# Mutating a nanobody against a ComFB family protein

The target is a late competence development ComFB family protein from unclassified Synechococcales.

Target sequence: MAKRAWINVMELLVAEEIERQLGQLAARKASFFKPEEVMTYALNRLAPLYASSARGLEMQESRARQEFAEPVRVAVRQGIAAVERDPLRHSTPIEIPEDENAQRALRVLQSILQNPSLDWDNLPTAVETALNDASQGKVSWRPRSLGRPGGDFDLSTGRRIRSRS

Starting nanobody (the binder, numbered sequentially along its chain): QVQLVESGGGLVQPGGSLRLSCAASRSIGGKYRLGWYRQAPGKERESVASHISDDLLLYADSVKGRFTISRDNAKNTVYLQMNSLKPEDTAVYYCTTRFRFSRDESWGQGTQVTVSS

The predicted pose of the binder on its target:
């Protein structure tokens, strides 16, 4: 449920310019670039222009295109060159942040249900399945935080139920 | 170059709801920015809602919390859900799209929304 209520309009101009400049490269060469690395390089060299409403976006974007087109073009070109010069750099992608409390709850639910692929989209179905299995004696569960020996046991097959991690 | 046709306008009482639809003549994928504008009689056209991405939606202050823009890529359709309508929402509503790298916006012909007792 993470929604942004504002934007730096330079993100829009830079994104468009990255697509334009990478589009001038041969497709094979262009595919070696991670747009987010060029984006962060360029944005760090540009003054931000923020908007939080539809009218503000219209006004600030028009201003940015009128006043900052050349700085954007230059910053993007420099970002492409910088990324190209550093082929051995290591980067860990930044995950798009979600509500931290929601993320913790989801991880706990993944552990409780022994379902590491659990996400918000499949949560209702996974809970229904777990409840049905428990009511039929197919599984048991326990709080994850206590490190209990043993595990879930599938009474219908006589086998221990395993979760994938 | 994208042809846009709005529908769903009409007469509604204050406090009512309407859902405007905007059918696009071709796929409007994630590289399209989408918008709704409106123009009331005697007033300048104003931006009502902007869909930059699924995670970034901006609204006019006068409609925040009441209007929601959305997109259905499978149907190539843009929506504007308008709730808690007020007489001042009376206007012709226009759908717009713009593709990345293009400065040209495509506009529909508009649909009339009238909020009146």
């Amino acid at each position: 449920m993470a929604k942004r209520a504002w934007i730096n309009v330079m993100e829009l101009l830079v994104a468009e310019e990255i697509e334009r400049q990478l589009g001038q490269l041969a497709a094979r060469k262009a595919s070696f670039f991670k747009p987010e690395e060029v984006m962060t390089y360029a944005l760090n060299r540009l003054a931000p222009l923020y908007a939080s409403s539809a009218r503000g976006l219209e006004m600030q974007e028009s201003r940015a295109r009128q006043e900052f087109a050349e700085p954007v073009r230059v910053a993007v070109r420099q970002g492409i060159a910088a990324v190209e010069r550093d082929p051995l750099r290591h980067s860990t992608p930044i995950e798009i942040p979600e509500d931290e409390n929601a993320q913790r709850a989801l991880r706990v639910l993944q552990s409780i249900l022994q379902n590491p692929s659990l996400d918000w989209d499949n949560l209702p179905t996974a809970v229904e399945t777990a409840l049905n299995d428990a009511s039929q004696g197919k599984v048991s569960w326990r709080p994850r935080s206590l490190g209990r020996p043993g595990g879930d046991f599938d009474l219908s097959t006589g086998r221990r139920i395993r979760s994938r991690s | 170059q994208v042809q846009l046709v709005e529908s769903g306008g009409g007469l509604v009482q204050p406090g009512g709801s309407l859902r405007l639809s905007c059918a696009a003549s071709r796929s409007i994928g994630g590289k399209y920015r989408l918008g709704w504008y409106r123009q009331a009689p005697g007033k300048e056209r104003e931006s009502v809602a902007s869909h930059i991405s699924d995670d970034l939606l901006l609204y006019a202050d006068s409609v925040k919390g009441r209007f929601t823009i959305s997109r259905d890529n499978a149907k190539n359709t843009v929506y504007l859900q308008m709730n808690s309508l007020k007489p001042e929402d009376t206007a012709v509503y226009y759908c717009t799209t713009r593709f990345r790298f293009s400065r040209d916006e495509s506009w529909g012909q508009g649909t009339q929304v009238t909020v009146s007792s």

Nothing here is measured in a laboratory: every structure and outcome is a computed prediction.

## Round 1

Q: After S50G/F101L/R103Y, does predicted binding go down?

A: Yes, it goes down, and the parent sequence stays. In the parent, binder Ser50 grazes target Ala54 and Leu57, Phe101 rests against target Glu16 and Glu19, and Arg103 lies near the like-charged target Arg65. The variant cannot be placed reliably, so no single mutation can be blamed.

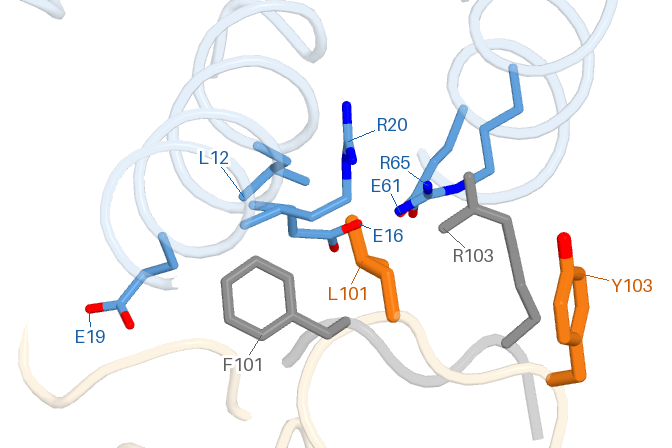
F101L/R103Y laid onto the parent's pose near target Glu16, Glu19 and Arg65, with old side chains gray, new ones orange and target residues blue. Only one of the repeated predictions is pictured each time, with dashes for its possible hydrogen bonds; the discussion ignores those that don't recur across predictions.

## Round 2

Q: Would L56I be worth keeping for binding?

A: Yes, predicted binding improves greatly, and this becomes the parent sequence. Binder position 56, in CDR2, lies against target Arg4 and Ile7 before and after, while binder Leu58 trades target Leu57 for Ala51. These contacts hardly explain so large a gain. Possibly β-branched isoleucine favors an extended backbone, supporting the main-chain hydrogen bond between neighboring Asp55 and target Arg4.

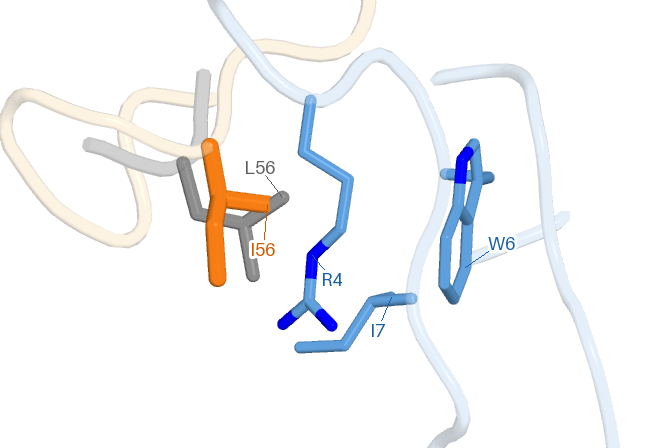
L56I beside target Arg4, Trp6 and Ile7.

## Round 3

Q: How does G30S/S50V/F101A affect complex formation?

A: Complex formation is predicted to be favored, and all three mutations carry forward. Binder Ser30 brushes target Asp119 and Asp121, where glycine had no stable contact. Val50 packs against target Ala54 and Leu57, which serine only grazed. Ala101 gives up phenylalanine's contacts with target Ala15 and Glu16 and just reaches Glu19. Binder Leu58 leaves target Ala51 for Ala5, Trp6 and Leu57. Better nonpolar packing may help, but the contributions cannot be separated.

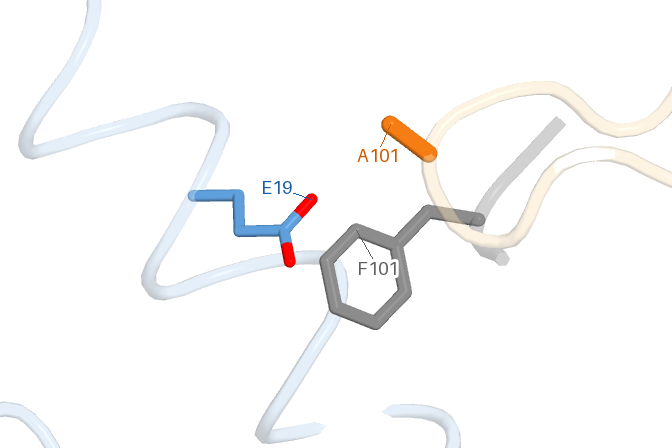
F101A near target Glu19, with the old binder laid onto the new pose.

## Round 4

Q: Does I28H/R33F/Y59W lower predicted binding?

A: Yes, sharply, so the parent sequence stays. Binder Arg33 loses its salt bridge to target Glu61, and phenylalanine meets target Leu12 instead. Position 28 stays out of contact, and Trp59 keeps the backbone hydrogen bond to target Ala54. Links from binder Lys64 to target Ser52 and binder Arg98 to target Glu16 also vanish. Losing Arg33's charge is a plausible cause, though it is not isolated.

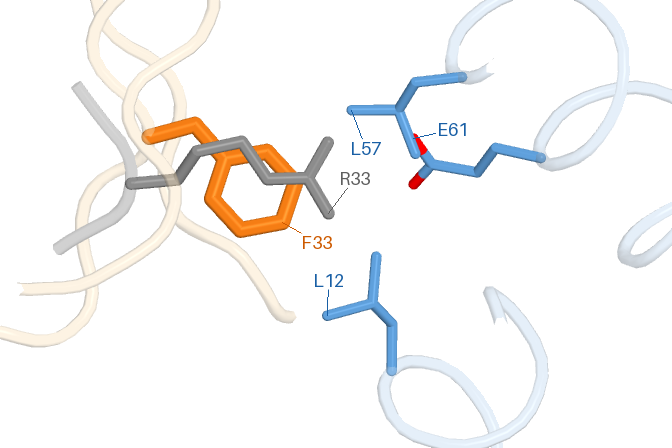
R33F among target Leu12, Leu57 and Glu61.

## Round 5

Q: Is I56Y worth adopting?

A: No, predicted binding declines, and Ile56 stays. Tyrosine keeps the contacts with target Arg4 and Ile7, adds Trp6 and hydrogen-bonds to Glu11. However, binder Leu58 loses target Ala5, and binder Arg103 stops packing against target Arg65. Despite its extra contacts, the large ring may fit less well than a compact, branched side chain.

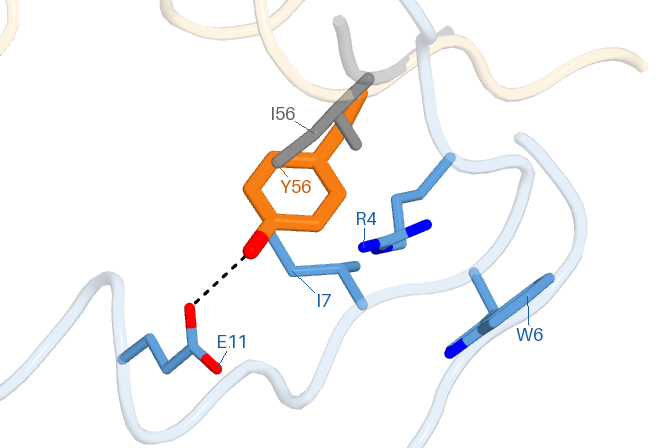
I56Y with target Arg4, Trp6, Ile7 and Glu11.

## Round 6

Q: What does L58I do to complex formation?

A: It is predicted to leave it about the same, and Leu58 stays. Isoleucine holds target Ala5, Trp6 and Ser53 but releases Ser52 and Leu57. The salt bridge from binder Arg98 to target Glu16 also goes. This site seems to accept either nonpolar isomer.

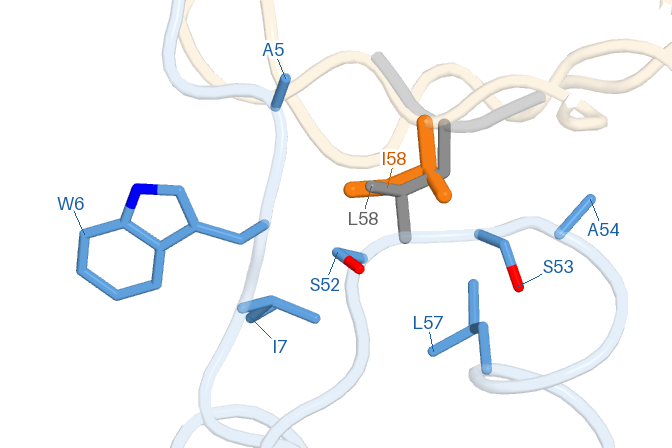
L58I near target Ala5, Trp6, Ser52, Ser53 and Leu57.

## Round 7

Q: After I28L, does predicted binding fall?

A: No, it stays level, and the parent sequence is unchanged. Neither side chain at this CDR1 position keeps contact with the target, so a conservative swap probably has little to alter.

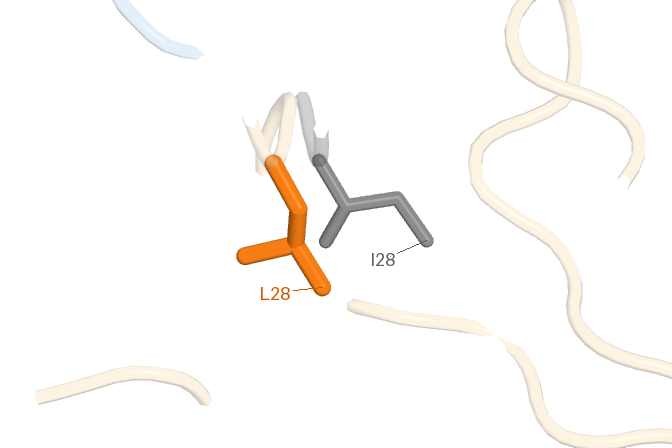
I28L with the old binder laid onto the new pose and no target residue close enough to draw.

## Round 8

Q: Would A101H be worth keeping?

A: Not especially; predicted binding barely changes, and Ala101 stays. Alanine only grazes target Glu19, whereas histidine hydrogen-bonds to it and rests against both Glu16 and Glu19. Binder Arg98 meanwhile loses its salt bridge to target Glu16, perhaps cancelling the benefit.

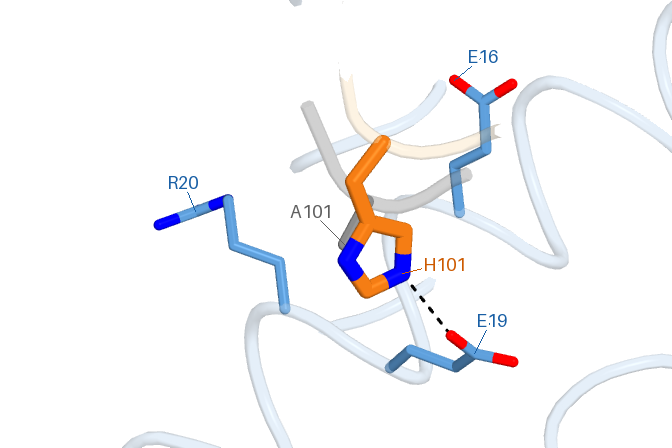
A101H beside target Glu16, Glu19 and Arg20.

## Round 9

Q: How does R100Y affect complex formation?

A: Complex formation is predicted to be favored, giving a new parent sequence. Binder position 100, in CDR3, exchanges a salt bridge with target Glu19 for packing against Leu12, Ala15 and Glu16. Binder Lys31, Ile52 and Phe99 gain contacts with target Glu19, Leu12 and Glu16, respectively. Binder Arg33 moves clear of target Arg65, while binder Arg98 loses its salt bridges to target Glu16 and Glu61. Covering the helix's nonpolar face with a ring apparently outweighs the lost charge pairs.

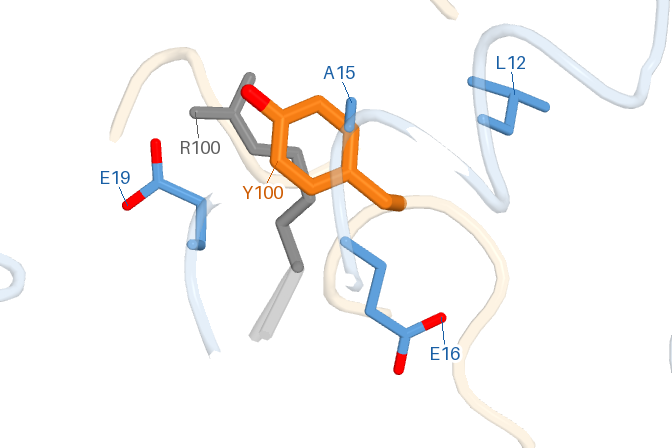
R100Y with target Leu12, Ala15, Glu16 and Glu19.

## Round 10

Q: Does D55G/I56L/L58R reduce predicted binding?

A: Yes, greatly, and the parent sequence stays. No reliable pose emerges. In the parent, binder Asp55 pairs backbones with target Arg4, Ile56 touches target Arg4 and Ile7, and Leu58 nestles among target Ala5, Trp6, Ser52, Ser53 and Leu57. Glycine may loosen the backbone, leucine undoes round 2's gain, and arginine brings charge to a largely nonpolar site. Any of these could contribute.

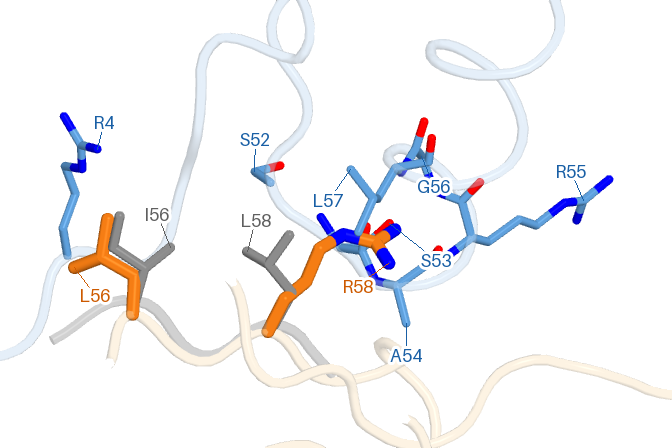
L58R/I56L laid onto the parent's pose near target Arg4, Ser52, Ser53 and Leu57.

## Round 11

Q: Is D104V worth adopting?

A: No, predicted binding declines, and Asp104 stays. Neither residue holds a target contact, though binder Arg33 now approaches the like-charged target Arg65. Aspartate might help arrange CDR3 or offset nearby positive charges, but the contacts do not settle this.

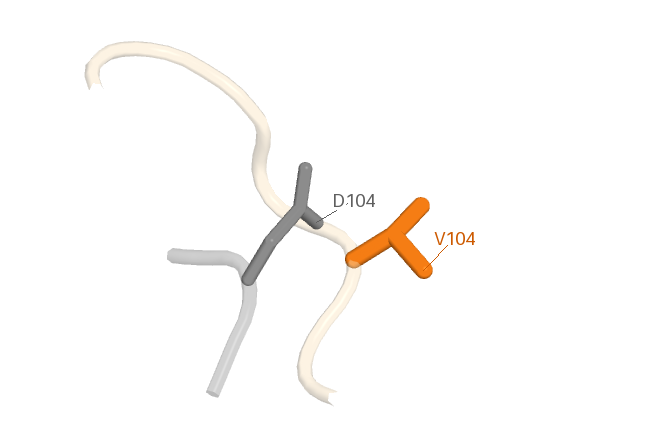
D104V, with no target residue close enough to draw.

## Round 12

Q: What does I56T do to complex formation?

A: It is predicted to have little effect, and Ile56 stays. Threonine preserves the packing against target Arg4 and Ile7 and adds a hydrogen bond to Arg4, while binder Asp55 gains a salt bridge to target Lys3. Since threonine is also β-branched, shape may matter more here than polarity.

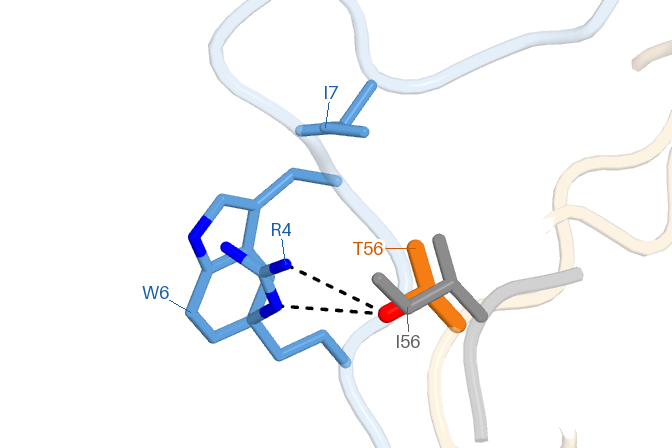
I56T beside target Arg4, Trp6 and Ile7.

## Round 13

Q: After I56T/Y100R/A101Y, does predicted binding go down?

A: Yes, it does, and the parent sequence stays. Binder Thr56 hydrogen-bonds to target Arg4 and packs only against Ile7. Arg100 abandons target Leu12, Ala15 and Glu16 for a salt bridge with Glu19. In this parent, Ala101 touches target Leu12 and Leu13 and makes a backbone hydrogen bond to Arg65; Tyr101 instead meets Glu16 and hydrogen-bonds to Glu19. I56T alone is neutral, so suspicion falls on the CDR3 mutations, especially the reversal of round 9.

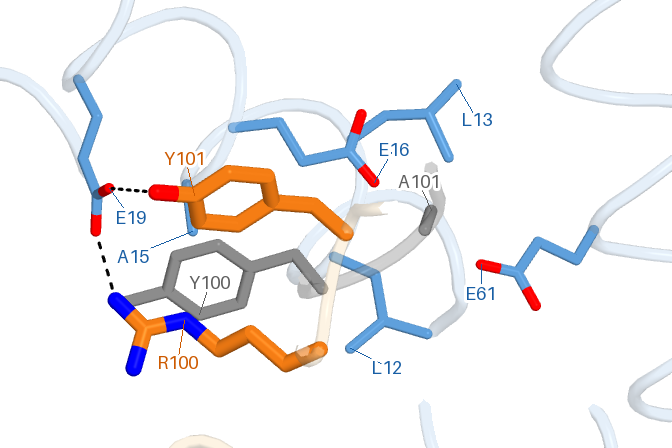
A101Y/Y100R with target Leu12, Leu13, Glu16 and Glu19.

## Round 14

Q: Would R26T be worth keeping?

A: No, predicted binding declines, and Arg26 stays. Neither side chain has a lasting target contact. Yet binder Val50, Ile52 and Phe99 lose target Ala54, Leu12 and Glu16, respectively, and binder Arg33 nears target Arg65. The effect seems indirect, perhaps through the shape of CDR1.

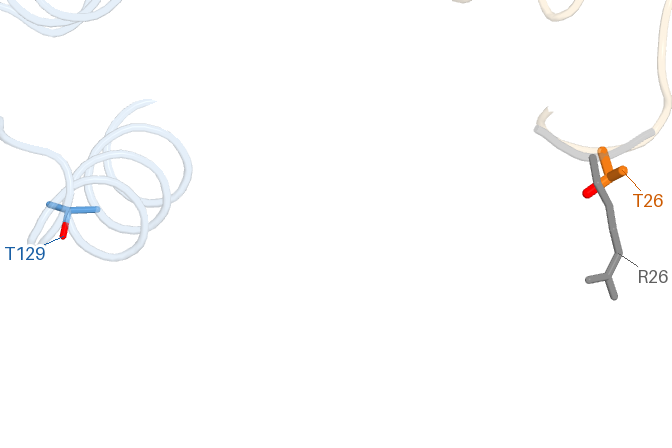
R26T near target Thr129.

## Round 15

Q: How does V50Y/I52V/I56D affect complex formation?

A: Complex formation is predicted to be strongly disfavored, so the parent sequence stays. The variant has no dependable pose. In the parent, binder Val50 covers target Ala54 and Leu57, Ile52 covers target Ile7 and Leu12, and Ile56 covers target Arg4 and Ile7. Added bulk, shorter reach and a new charge could each disturb this packing.

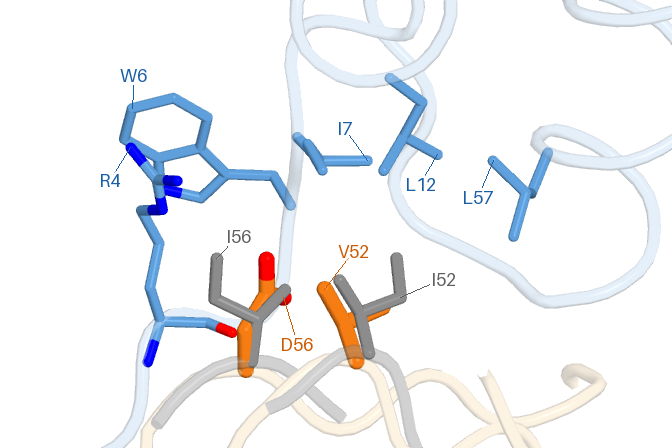
I52V/I56D laid onto the parent's pose near target Arg4, Ile7 and Leu12.

## Round 16

Q: Does L57V lower predicted binding?

A: Yes, it falls, and binder Leu57 stays. Leucine lies against target Lys3, whereas valine touches Ala2 and pairs backbones with Arg4. Binder Phe99 loses target Glu16 and Glu19, and Lys31 stops packing against that Glu19. Although binder Arg98 regains target Glu61 and Tyr100 reaches target Glu19, the shorter side chain may shift the binder unfavorably.

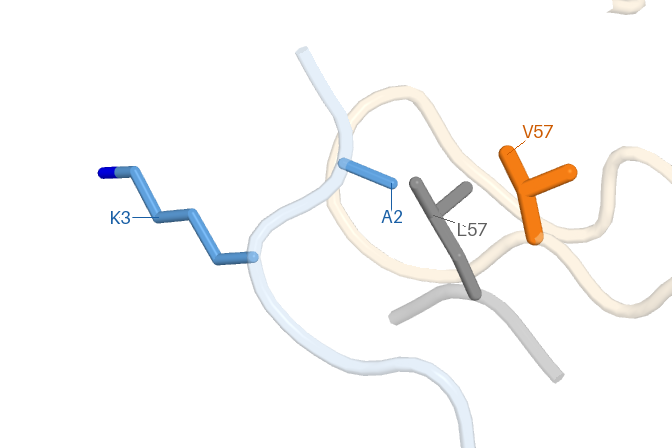
L57V beside target Ala2 and Lys3.

## Round 17

Q: Is S27H worth adopting?

A: Not especially; predicted binding hardly moves, and Ser27 stays. Serine touches target Asn122, while histidine finds no regular partner, suggesting that this CDR1 contact contributes little.

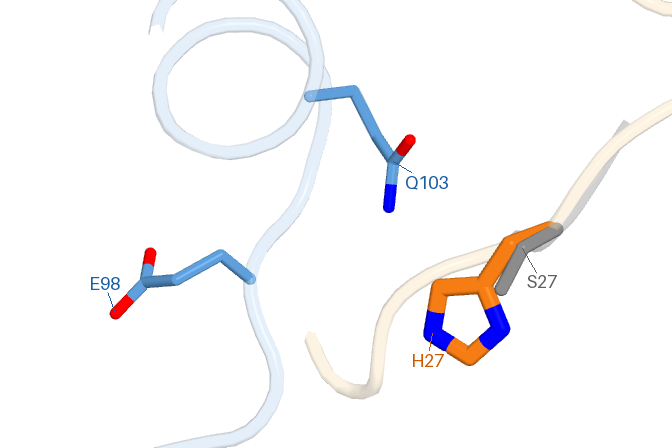
S27H near target Glu98 and Gln103, with the old binder laid onto the new pose.

## Round 18

Q: What does Y59H do to complex formation?

A: It is predicted to leave it essentially unchanged, and Tyr59 stays. Both residues hydrogen-bond to target Ala54 through the backbone, which probably explains why the ring can be swapped.

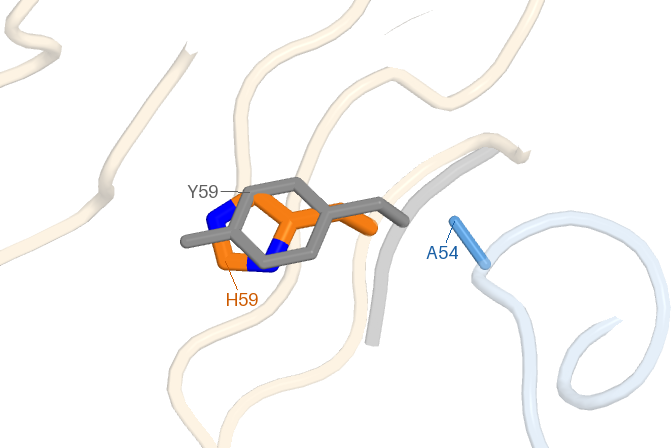
Y59H beside target Ala54.

## What the predictions favor

The best design carries G30S/S50V/L56I/R100Y/F101A. It is predicted to bind far better than the start, with a confidently modelled interface.

Final sequence: QVQLVESGGGLVQPGGSLRLSCAASRSIGSKYRLGWYRQAPGKERESVAVHISDDILLYADSVKGRFTISRDNAKNTVYLQMNSLKPEDTAVYYCTTRFYASRDESWGQGTQVTVSS

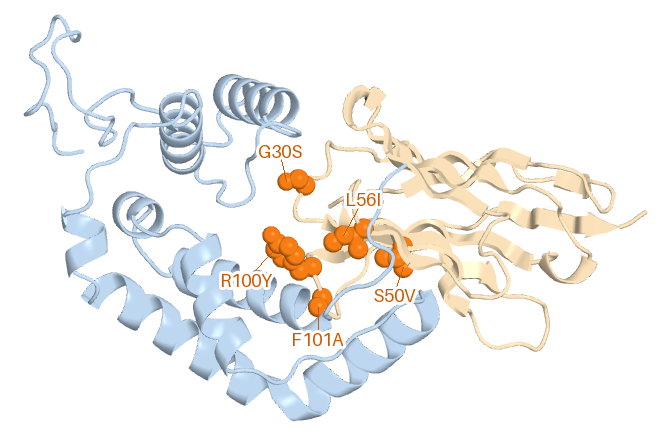
The final complex, with the target pale blue, the binder pale orange and side chains that differ from the start as orange spheres.

In CDR2, the predictions favor a compact, β-branched residue at 56, isoleucine or threonine, against target Arg4 and Ile7. Binder Val50, Ile52 and leucine or isoleucine at 58 cover the neighboring nonpolar surface, and binder Leu57 rests on target Lys3. Positions 55 and 59 supply backbone hydrogen bonds to target Arg4 and Ala54.

In CDR3, they favor tyrosine over arginine at 100, covering target Leu12, Ala15 and Glu16, with alanine sufficient at 101. The best design also keeps salt bridges from binder Lys31 and Arg33 to target Glu19 and Glu61, though neither is tested alone.

The predictions argue against leucine or tyrosine at binder position 56 and valine at 57 and, less directly, against new charges at 56 or 58 or the loss of Arg33. They also favor keeping binder Arg26 and Asp104, even though neither holds a target contact.